Our target is a BAG domain-containing protein from the flowering plants (Mesangiospermae).

Target sequence: MRKNSRIQSAHRAISSVTMEVDKLAEQVSAIEKSISSGIKVPEVQITTLIEMLMRQALKLDSISAEGDATSLKNLQGKRVQKCVETLDVLKISNAKVKPVIVTTKWETFDPPRALAQWEIFD

Starting nanobody, numbered sequentially along the chain: DVQLVESGGGLVQPGGSLRLSCAYSGSSLRFNSVDWYRQAPGKERELVAGIEHNSDTGADSTNYADSVKGRFTISRDSAKNTVYLQMNSLKPEDTAVYYCNAAAKSQFVRLSYWGQGTQVTVSS

Backbone model:
Amino acid sequence: MRKNSRIQSAHRAISSVTMEVDKLAEQVSAIEKSISSGIKVPEVQITTLIEMLMRQALKLDSISAEGDATSLKNLQGKRVQKCVETLDVLKISNAKVKPVIVTTKWETFDPPRALAQWEIFD
Amino acid sequence: DVQLVESGGGLVQPGGSLRLSCAYSGSSLRFNSVDWYRQAPGKERELVAGIEHNSDTGADSTNYADSVKGRFTISRDSAKNTVYLQMNSLKPEDTAVYYCNAAAKSQFVRLSYWGQGTQVTVSS
């Protein structure tokens, strides 16, 4: 019977996921601070992080856990779930962050823009 | 960056057939659930067909809207990144933009993506 060997393999696999989730959670926290400070982040940064978290969730699904390993697996799964939920909310908040816009408005309708634009430089 | 691309739409006469494809790229994630939706002008987007792969059993399960049962068949390529919708005996009522939604599902998290859609027009 190799029950102890399987439990130790599950613990090692869960530990690997835990280390990676720790790194990803730090990145989620950093993005949260940036957006709450009014600094827009590239959306691809958020979506890439969601995909990396999803990979960890899929790794957890593949781990057959028994005994104490089951509670450790579920703990990391809930951490991943919460991180993704936070990032989903942050995507919405990030989209609402206004970029700094410098606009020059022209009231003319017919003239080529070039001549009018040269007289109005910031 | 994930790209989910529908193709195979077009103009066809009633009674005709079309085969739609849904393929994705730009992610190493393996999607285990793909649904086809459609939206006709002035109507809500509605589910047409779905296929889900169960990795424990190795089997796919399929689901169809009543309006398309017996006429449409959803299938997966063995490569797993392409899903097809075979549409036979097409009717004017099948005219719509068809969208695929591909999902990766785990015990803890669901992540899905939408395609931009492909137009199907069934007209005399």

Every structure and binding outcome here is a computer prediction, not a measurement.

## Mutant 1

We begin with L29Y, S106W and Q107Y in the binder. L29, in CDR1, rests against the target's E51, M54 and R55. In CDR3, S106 lies against target A57, and the backbone of Q107 hydrogen-bonds to target D61.

The predicted outcome for binding is a steep decline, with no reliable pose. Three aromatic rings may be too much bulk here, though we cannot single one out.

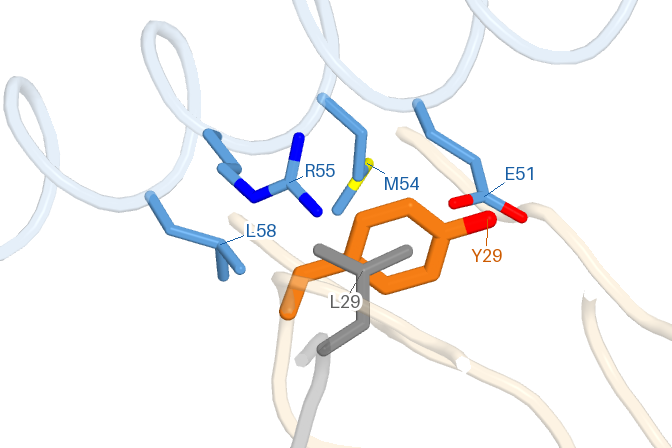
L29Y laid onto the earlier pose near target E51, M54, R55 and L58, with the old side chain gray, the new one orange and target residues blue. Only one of the repeated predictions is pictured each time, with dashes for its possible hydrogen bonds; the text counts only contacts that most of the models share.

## Mutant 2

Next come K105R and F108Y. Binder K105 only grazes the target's M54, L58 and D61. F108 sits against target L60, N74 and G77, and its backbone hydrogen-bonds to Q81.

With these introduced, the modelled complex is about as tight as before. R105 stays peripheral, while Y108 keeps the old contacts and adds a hydrogen bond to target N74, without evident net gain. The starting design remains the incumbent.

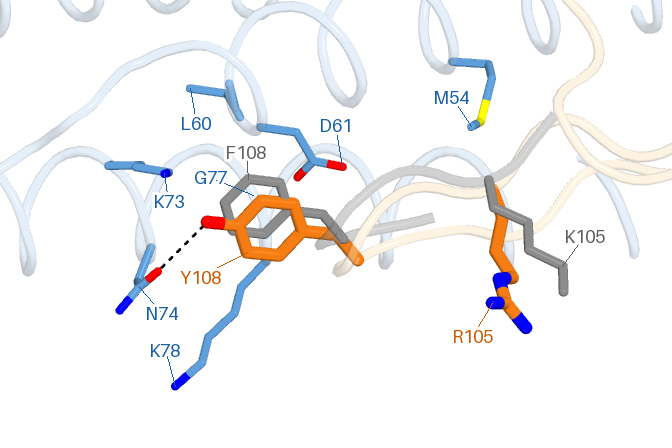
F108Y and K105R, with the old binder laid onto the new pose, near target M54, L60, D61, N74 and G77.

## Mutant 3

Now take S27D with L111G. Binder S27 hydrogen-bonds to the target's E51, and L111 nestles against target I50, E51 and M54.

This mutant is predicted to be far less able to bind, and it finds no dependable placement. Either mutation could be responsible: aspartate puts a negative charge beside a glutamate, and glycine strips away a hydrophobic contact.

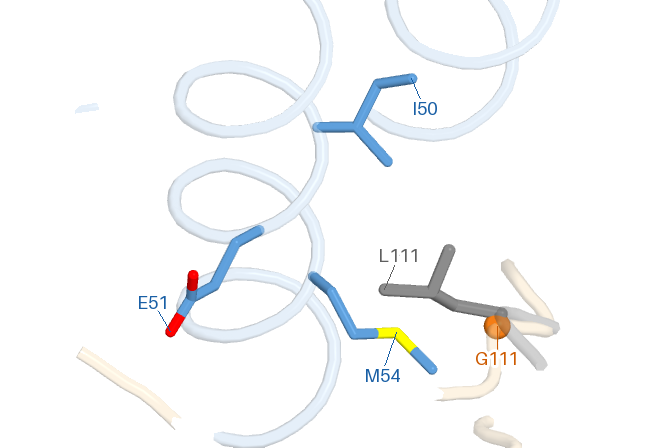
L111G beside target I50, E51 and M54.

## Mutant 4

Here we pair S28I with F108Y. Binder S28 hydrogen-bonds to target R55, and F108 occupies the patch at target L60, N74 and G77.

Applied to the incumbent, the pair favors predicted binding, and both mutations carry forward. The pose shifts. I28 lies against the target's E51, M52 and R55, with a backbone hydrogen bond to E51, and Y108 again bonds to N74. Binder V109 loses touch with target A57 and V80. Since the earlier mutant containing F108Y was neutral, isoleucine's added nonpolar surface is a plausible source of the gain, but neither mutation is tested alone.

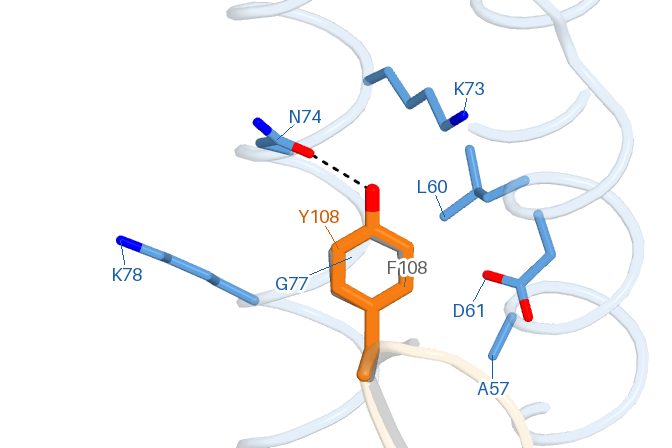
F108Y among target A57, L60, D61, K73, N74, G77 and K78.

## Mutant 5

Consider Y108T. The binder's tyrosine covers target L60, N74 and G77, hydrogen-bonding to N74 and, through its backbone, to Q81.

What Y108T does, basically, is reduce predicted binding. The nanobody adopts a different pose, in which T108 hydrogen-bonds to target E51. Threonine is probably too small to replace the ring, so we keep the tyrosine.

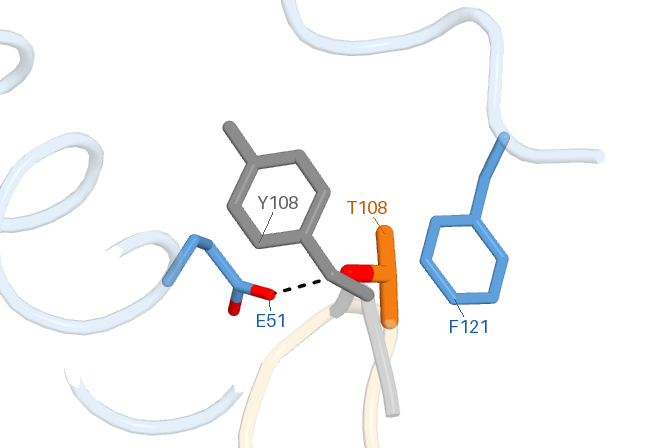
Y108T, with the old binder laid onto the new pose, near target E51 and F121.

## Mutant 6

One change is made to the binder's CDR3: A104V, at an alanine touching target M54.

The computed outcome is essentially no change. Valine also reaches target L58, and binder V109 regains target V80, but Q107 loses its hydrogen bond to target D61. These may cancel out, and the incumbent stands.

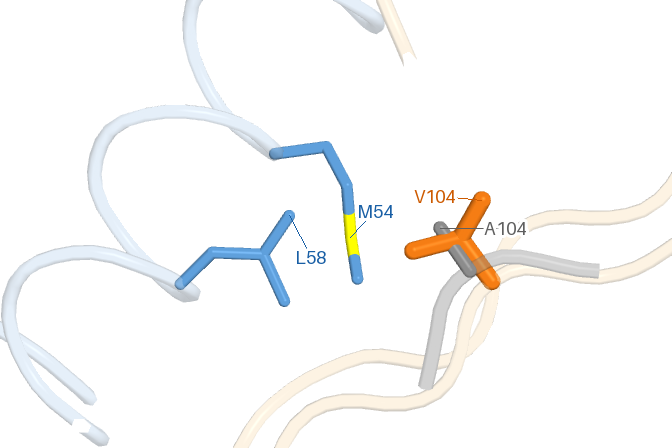
A104V beside target M54 and L58.

## Mutant 7

We turn to G26Y and S106N. Binder G26, in CDR1, has no lasting contact with the target. S106 lies against target A57 and, in this incumbent, hydrogen-bonds to D61.

When these are introduced, the complex is predicted to be much weaker, with no trustworthy pose. Asparagine may crowd the serine's site, or losing glycine may strain CDR1.

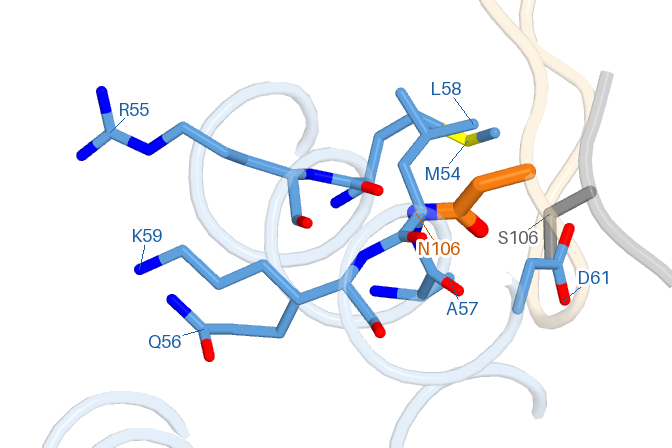
S106N laid onto the earlier pose, near target M54, A57, L58 and D61.

## Mutant 8

This mutant combines I28Y and S106D. Binder I28 contacts the target's E51, M52 and R55, while S106 contacts A57 and D61.

The pair is expected to leave the binder less able to bind, and we set it aside. The pose is rearranged: Y28 moves to the target patch around L60, N74 and G77, hydrogen-bonding to N74 and, by its backbone, to D61. D106 merely brushes target I50, E51 and M54. Repulsion from D61 could disfavor the old pose, as could the larger residue at 28.

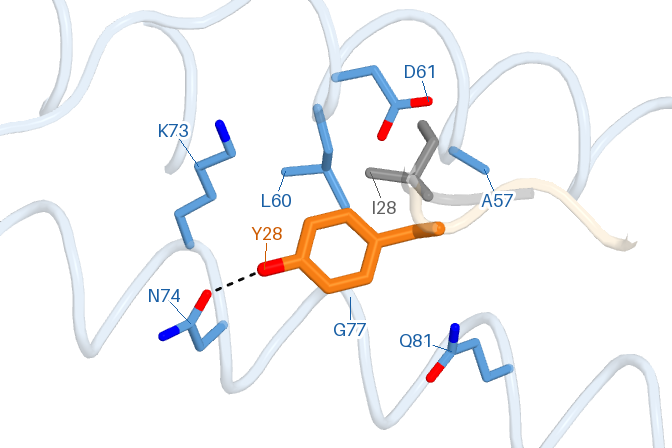
I28Y, with the old binder laid onto the new pose, near target A57, L60, D61, N74, G77 and Q81.

## Mutant 9

Now we have S106I alone, replacing the binder serine beside target A57 and D61.

Applied to the incumbent, it strongly disfavors predicted binding, and no convincing pose emerges. This time the position is isolated. Isoleucine adds bulk and cannot supply a side-chain hydrogen bond, suggesting that this site suits something small with a hydroxyl.

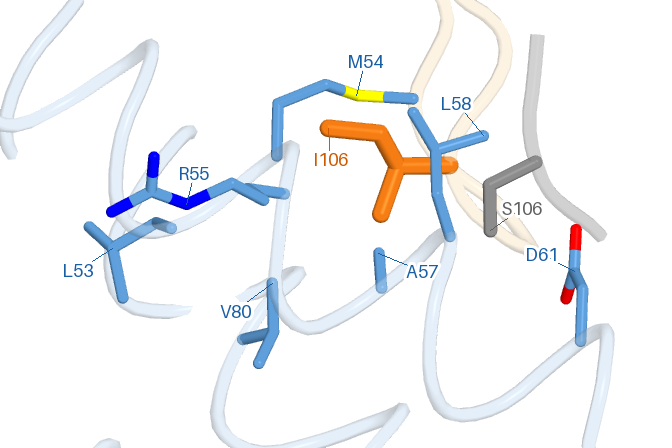
S106I laid onto the earlier pose, near target M54, A57, L58 and D61.

## Mutant 10

Next is A103G, at a binder CDR3 residue with no steady hold on the target.

What it does is boost predicted binding, making this the new incumbent. Glycine makes no steady contact either, so the contacts do not explain the gain. Extra backbone freedom might help the loop settle.

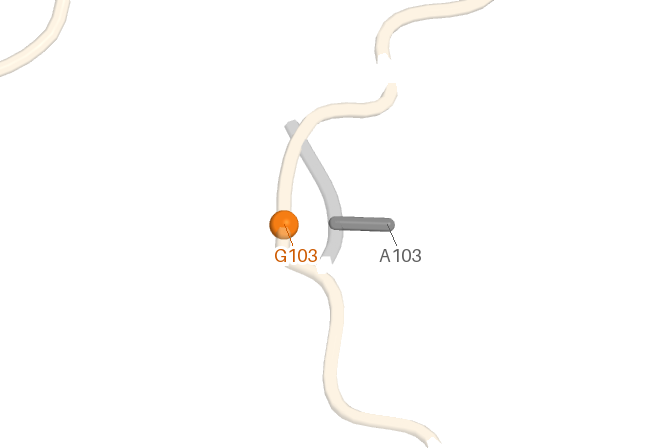
A103G, with no target residue close enough to be drawn.

## Mutant 11

We reverse a binder charge with K105E. The lysine sits at the fringe of the target's M54, L58 and D61.

The predicted outcome is a large decline. Glutamate is just as peripheral, and binder V109 regains target A57, but CDR1 loosens: I28 loses target M52 and its bond to E51, and L29 loses target R55. Repulsion from target D61 is a likely cause, since charge acts without close contact. That would fit arginine being tolerated earlier.

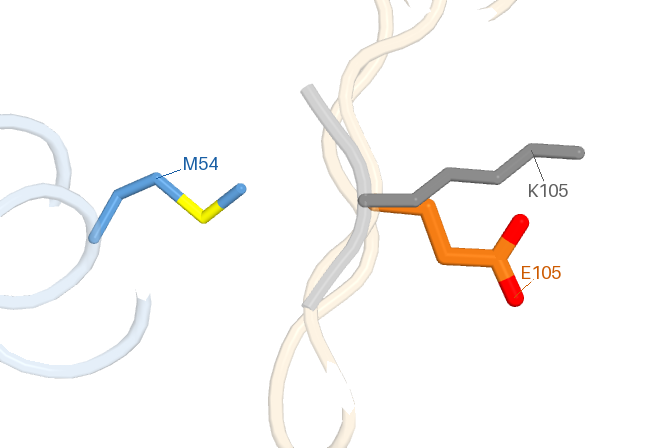
K105E near target M54.

## Mutant 12

Both mutations here, L29W and N32S, are in the binder's CDR1. L29 rests on target E51, M54 and R55, and N32 skims target L58.

With them, the modelled complex is far weaker. W29 trades target R55 for L58, S32 makes no steady contact, and binder Q107 loses its bond to target D61, although V109 gains target A57. Tryptophan's bulk may unsettle the fit, but N32S could contribute.

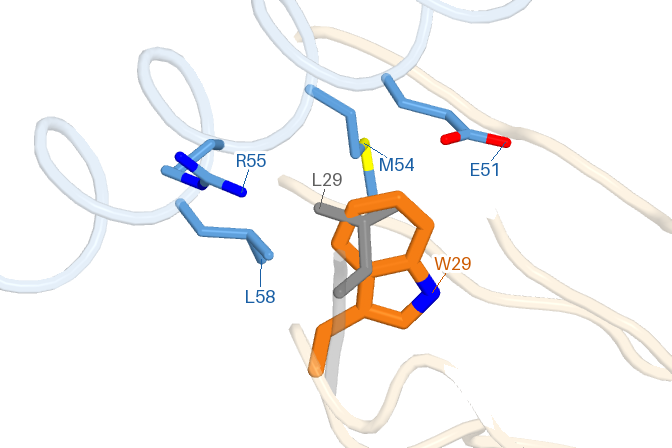
L29W among target E51, M54, R55 and L58.

## Mutant 13

Take L29R with S106L. Binder L29 lies across target E51, M54 and R55, and S106 now touches just target A57.

This mutant is predicted to bind far less well and has no well-defined pose. Arginine brings positive charge close to target R55, while leucine may overfill position 106, as isoleucine seemed to.

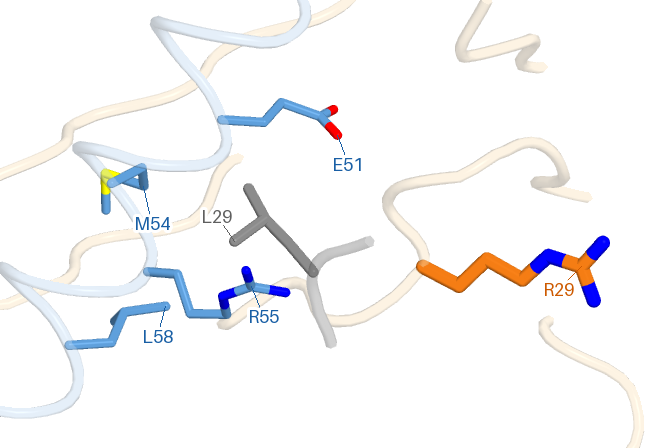
L29R laid onto the earlier pose, near target E51, M54, R55 and L58.

## Mutant 14

Here are L29I, Y108E and Y113E together. Binder L29 contacts target E51, M54 and R55, Y108 covers the target's L60, N74 and G77, and Y113 in CDR3 hydrogen-bonds to target E51.

Applied to the incumbent, they heavily disfavor computed binding, leaving the placement uncertain. The glutamates are natural suspects, since one removes the ring at 108 and the other faces the acidic E51.

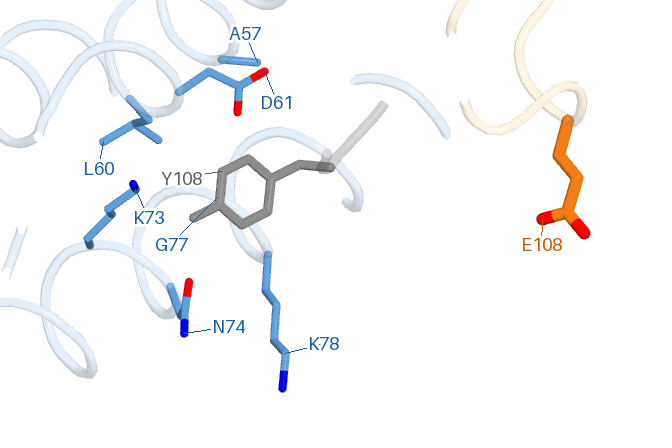
Y108E laid onto the earlier pose, near target L60, D61, K73, N74 and G77.

## Mutant 15

Now we try L29I by itself, at the same binder leucine against target E51, M54 and R55.

What it does is leave predicted binding about as it was, so leucine stays. Isoleucine keeps target M54 and R55 but loses E51, while binder V109 picks up target V80 and Q81. A similarly sized aliphatic residue seems acceptable, which points to the glutamates in the previous mutant.

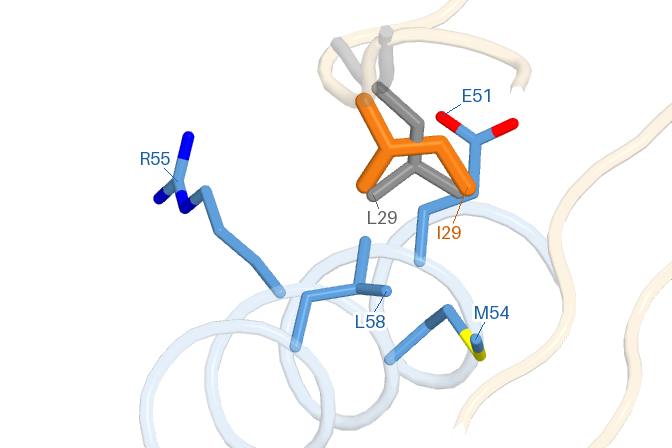
L29I among target E51, M54, R55 and L58.

## Mutant 16

The change to the binder is Y108I, removing the ring that meets target L60, N74 and G77.

The predicted outcome is a sharp decline, without a credible pose. Hydrophobicity alone is apparently insufficient. Taken with the threonine result, this suggests the patch prefers a flat aromatic ring, which can lie close over the target's G77.

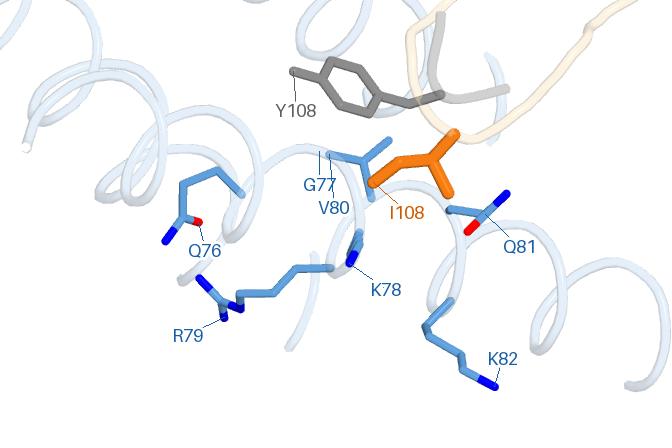
Y108I laid onto the earlier pose, near target G77, K78, V80 and Q81.

## Mutant 17

We combine S55A, A104V and V109A. Binder S55, in CDR2, makes no sustained target contact. A104 touches target M54, and V109 touches target M54 and V84.

When these are introduced, the modelled complex is tighter, and all three carry forward. A55 still has no steady contact, V104 adds target L58, and A109 keeps only target M54. Binder S106 regains its hydrogen bond to target D61. Y108 gains target K73 and still bonds to N74, though it loses its packing there and its backbone bond to Q81.

Growing one side chain while trimming another may reseat CDR3 around M54. But A104V alone was neutral in an earlier incumbent, and no single mutation can take the credit.

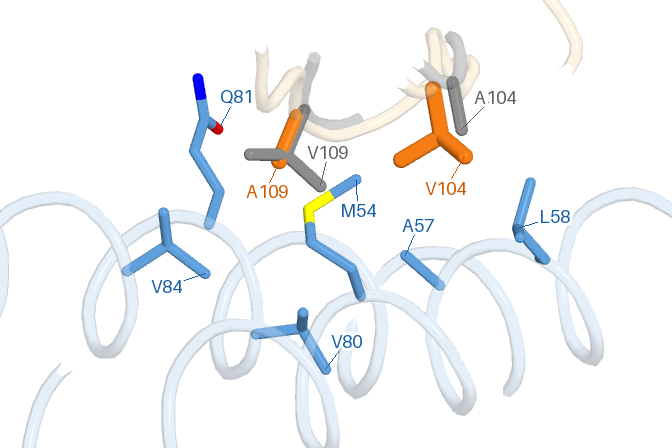
V109A and A104V near target M54, A57, L58, V80, Q81 and V84.

## Mutant 18

Consider S27D, K105R and S106D. Binder S27 hydrogen-bonds to target E51, K105 lightly touches target L58 and D61, and S106 lies against target A57 while bonding to D61.

This mutant is expected to be far less able to bind, and no reliable pose appears. Both aspartates replace hydrogen-bond partners of acidic target residues, so repulsion is plausible, though the mutations are not separated.

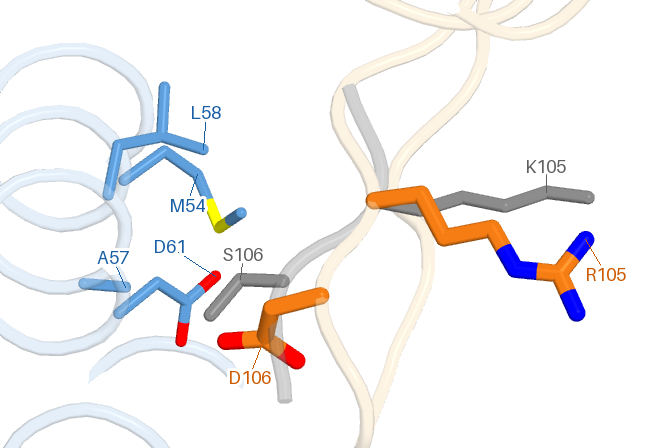
S106D and K105R laid onto the earlier pose, near target M54, A57, L58 and D61.

## The overall best design

Mutant 17 is our best, carrying S28I, S55A, A103G, A104V, F108Y and V109A. It is predicted to bind far better than the start, with a confidently modelled interface.

Final sequence: DVQLVESGGGLVQPGGSLRLSCAYSGSILRFNSVDWYRQAPGKERELVAGIEHNADTGADSTNYADSVKGRFTISRDSAKNTVYLQMNSLKPEDTAVYYCNAGVKSQYARLSYWGQGTQVTVSS

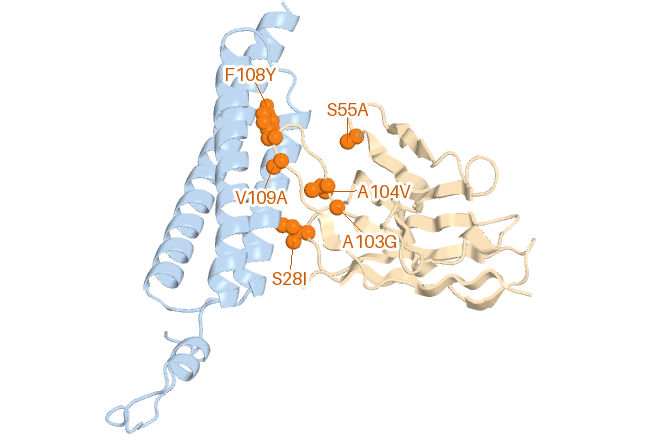
The whole final complex, with the target pale blue, the binder pale orange and side chains that differ from the start as orange spheres.

## What this target wants

The predictions favor aliphatic side chains over the target's helical surface at I50, M52, M54 and L58. Binder I28, L29, V104, A109 and L111 provide that cover, with isoleucine also tolerated at 29. They favor an aromatic ring at binder 108, tyrosine or phenylalanine, against target L60 and G77, and glycine at binder 103, for reasons the contacts leave open.

The target's acidic residues are best met with hydrogen-bond donors: binder S27 and Y113 for E51, and S106 and the Q107 backbone for D61. Binder 105 does best staying positive.

The predictions argue against glutamate at 105, replacing the serine at 106 with anything larger, and losing the ring at 108. Less certainly, because these came only in combinations, they argue against acidic residues at 27 or 113, aromatic or charged residues at 29, tyrosine at 28, and stripping the side chain from 111.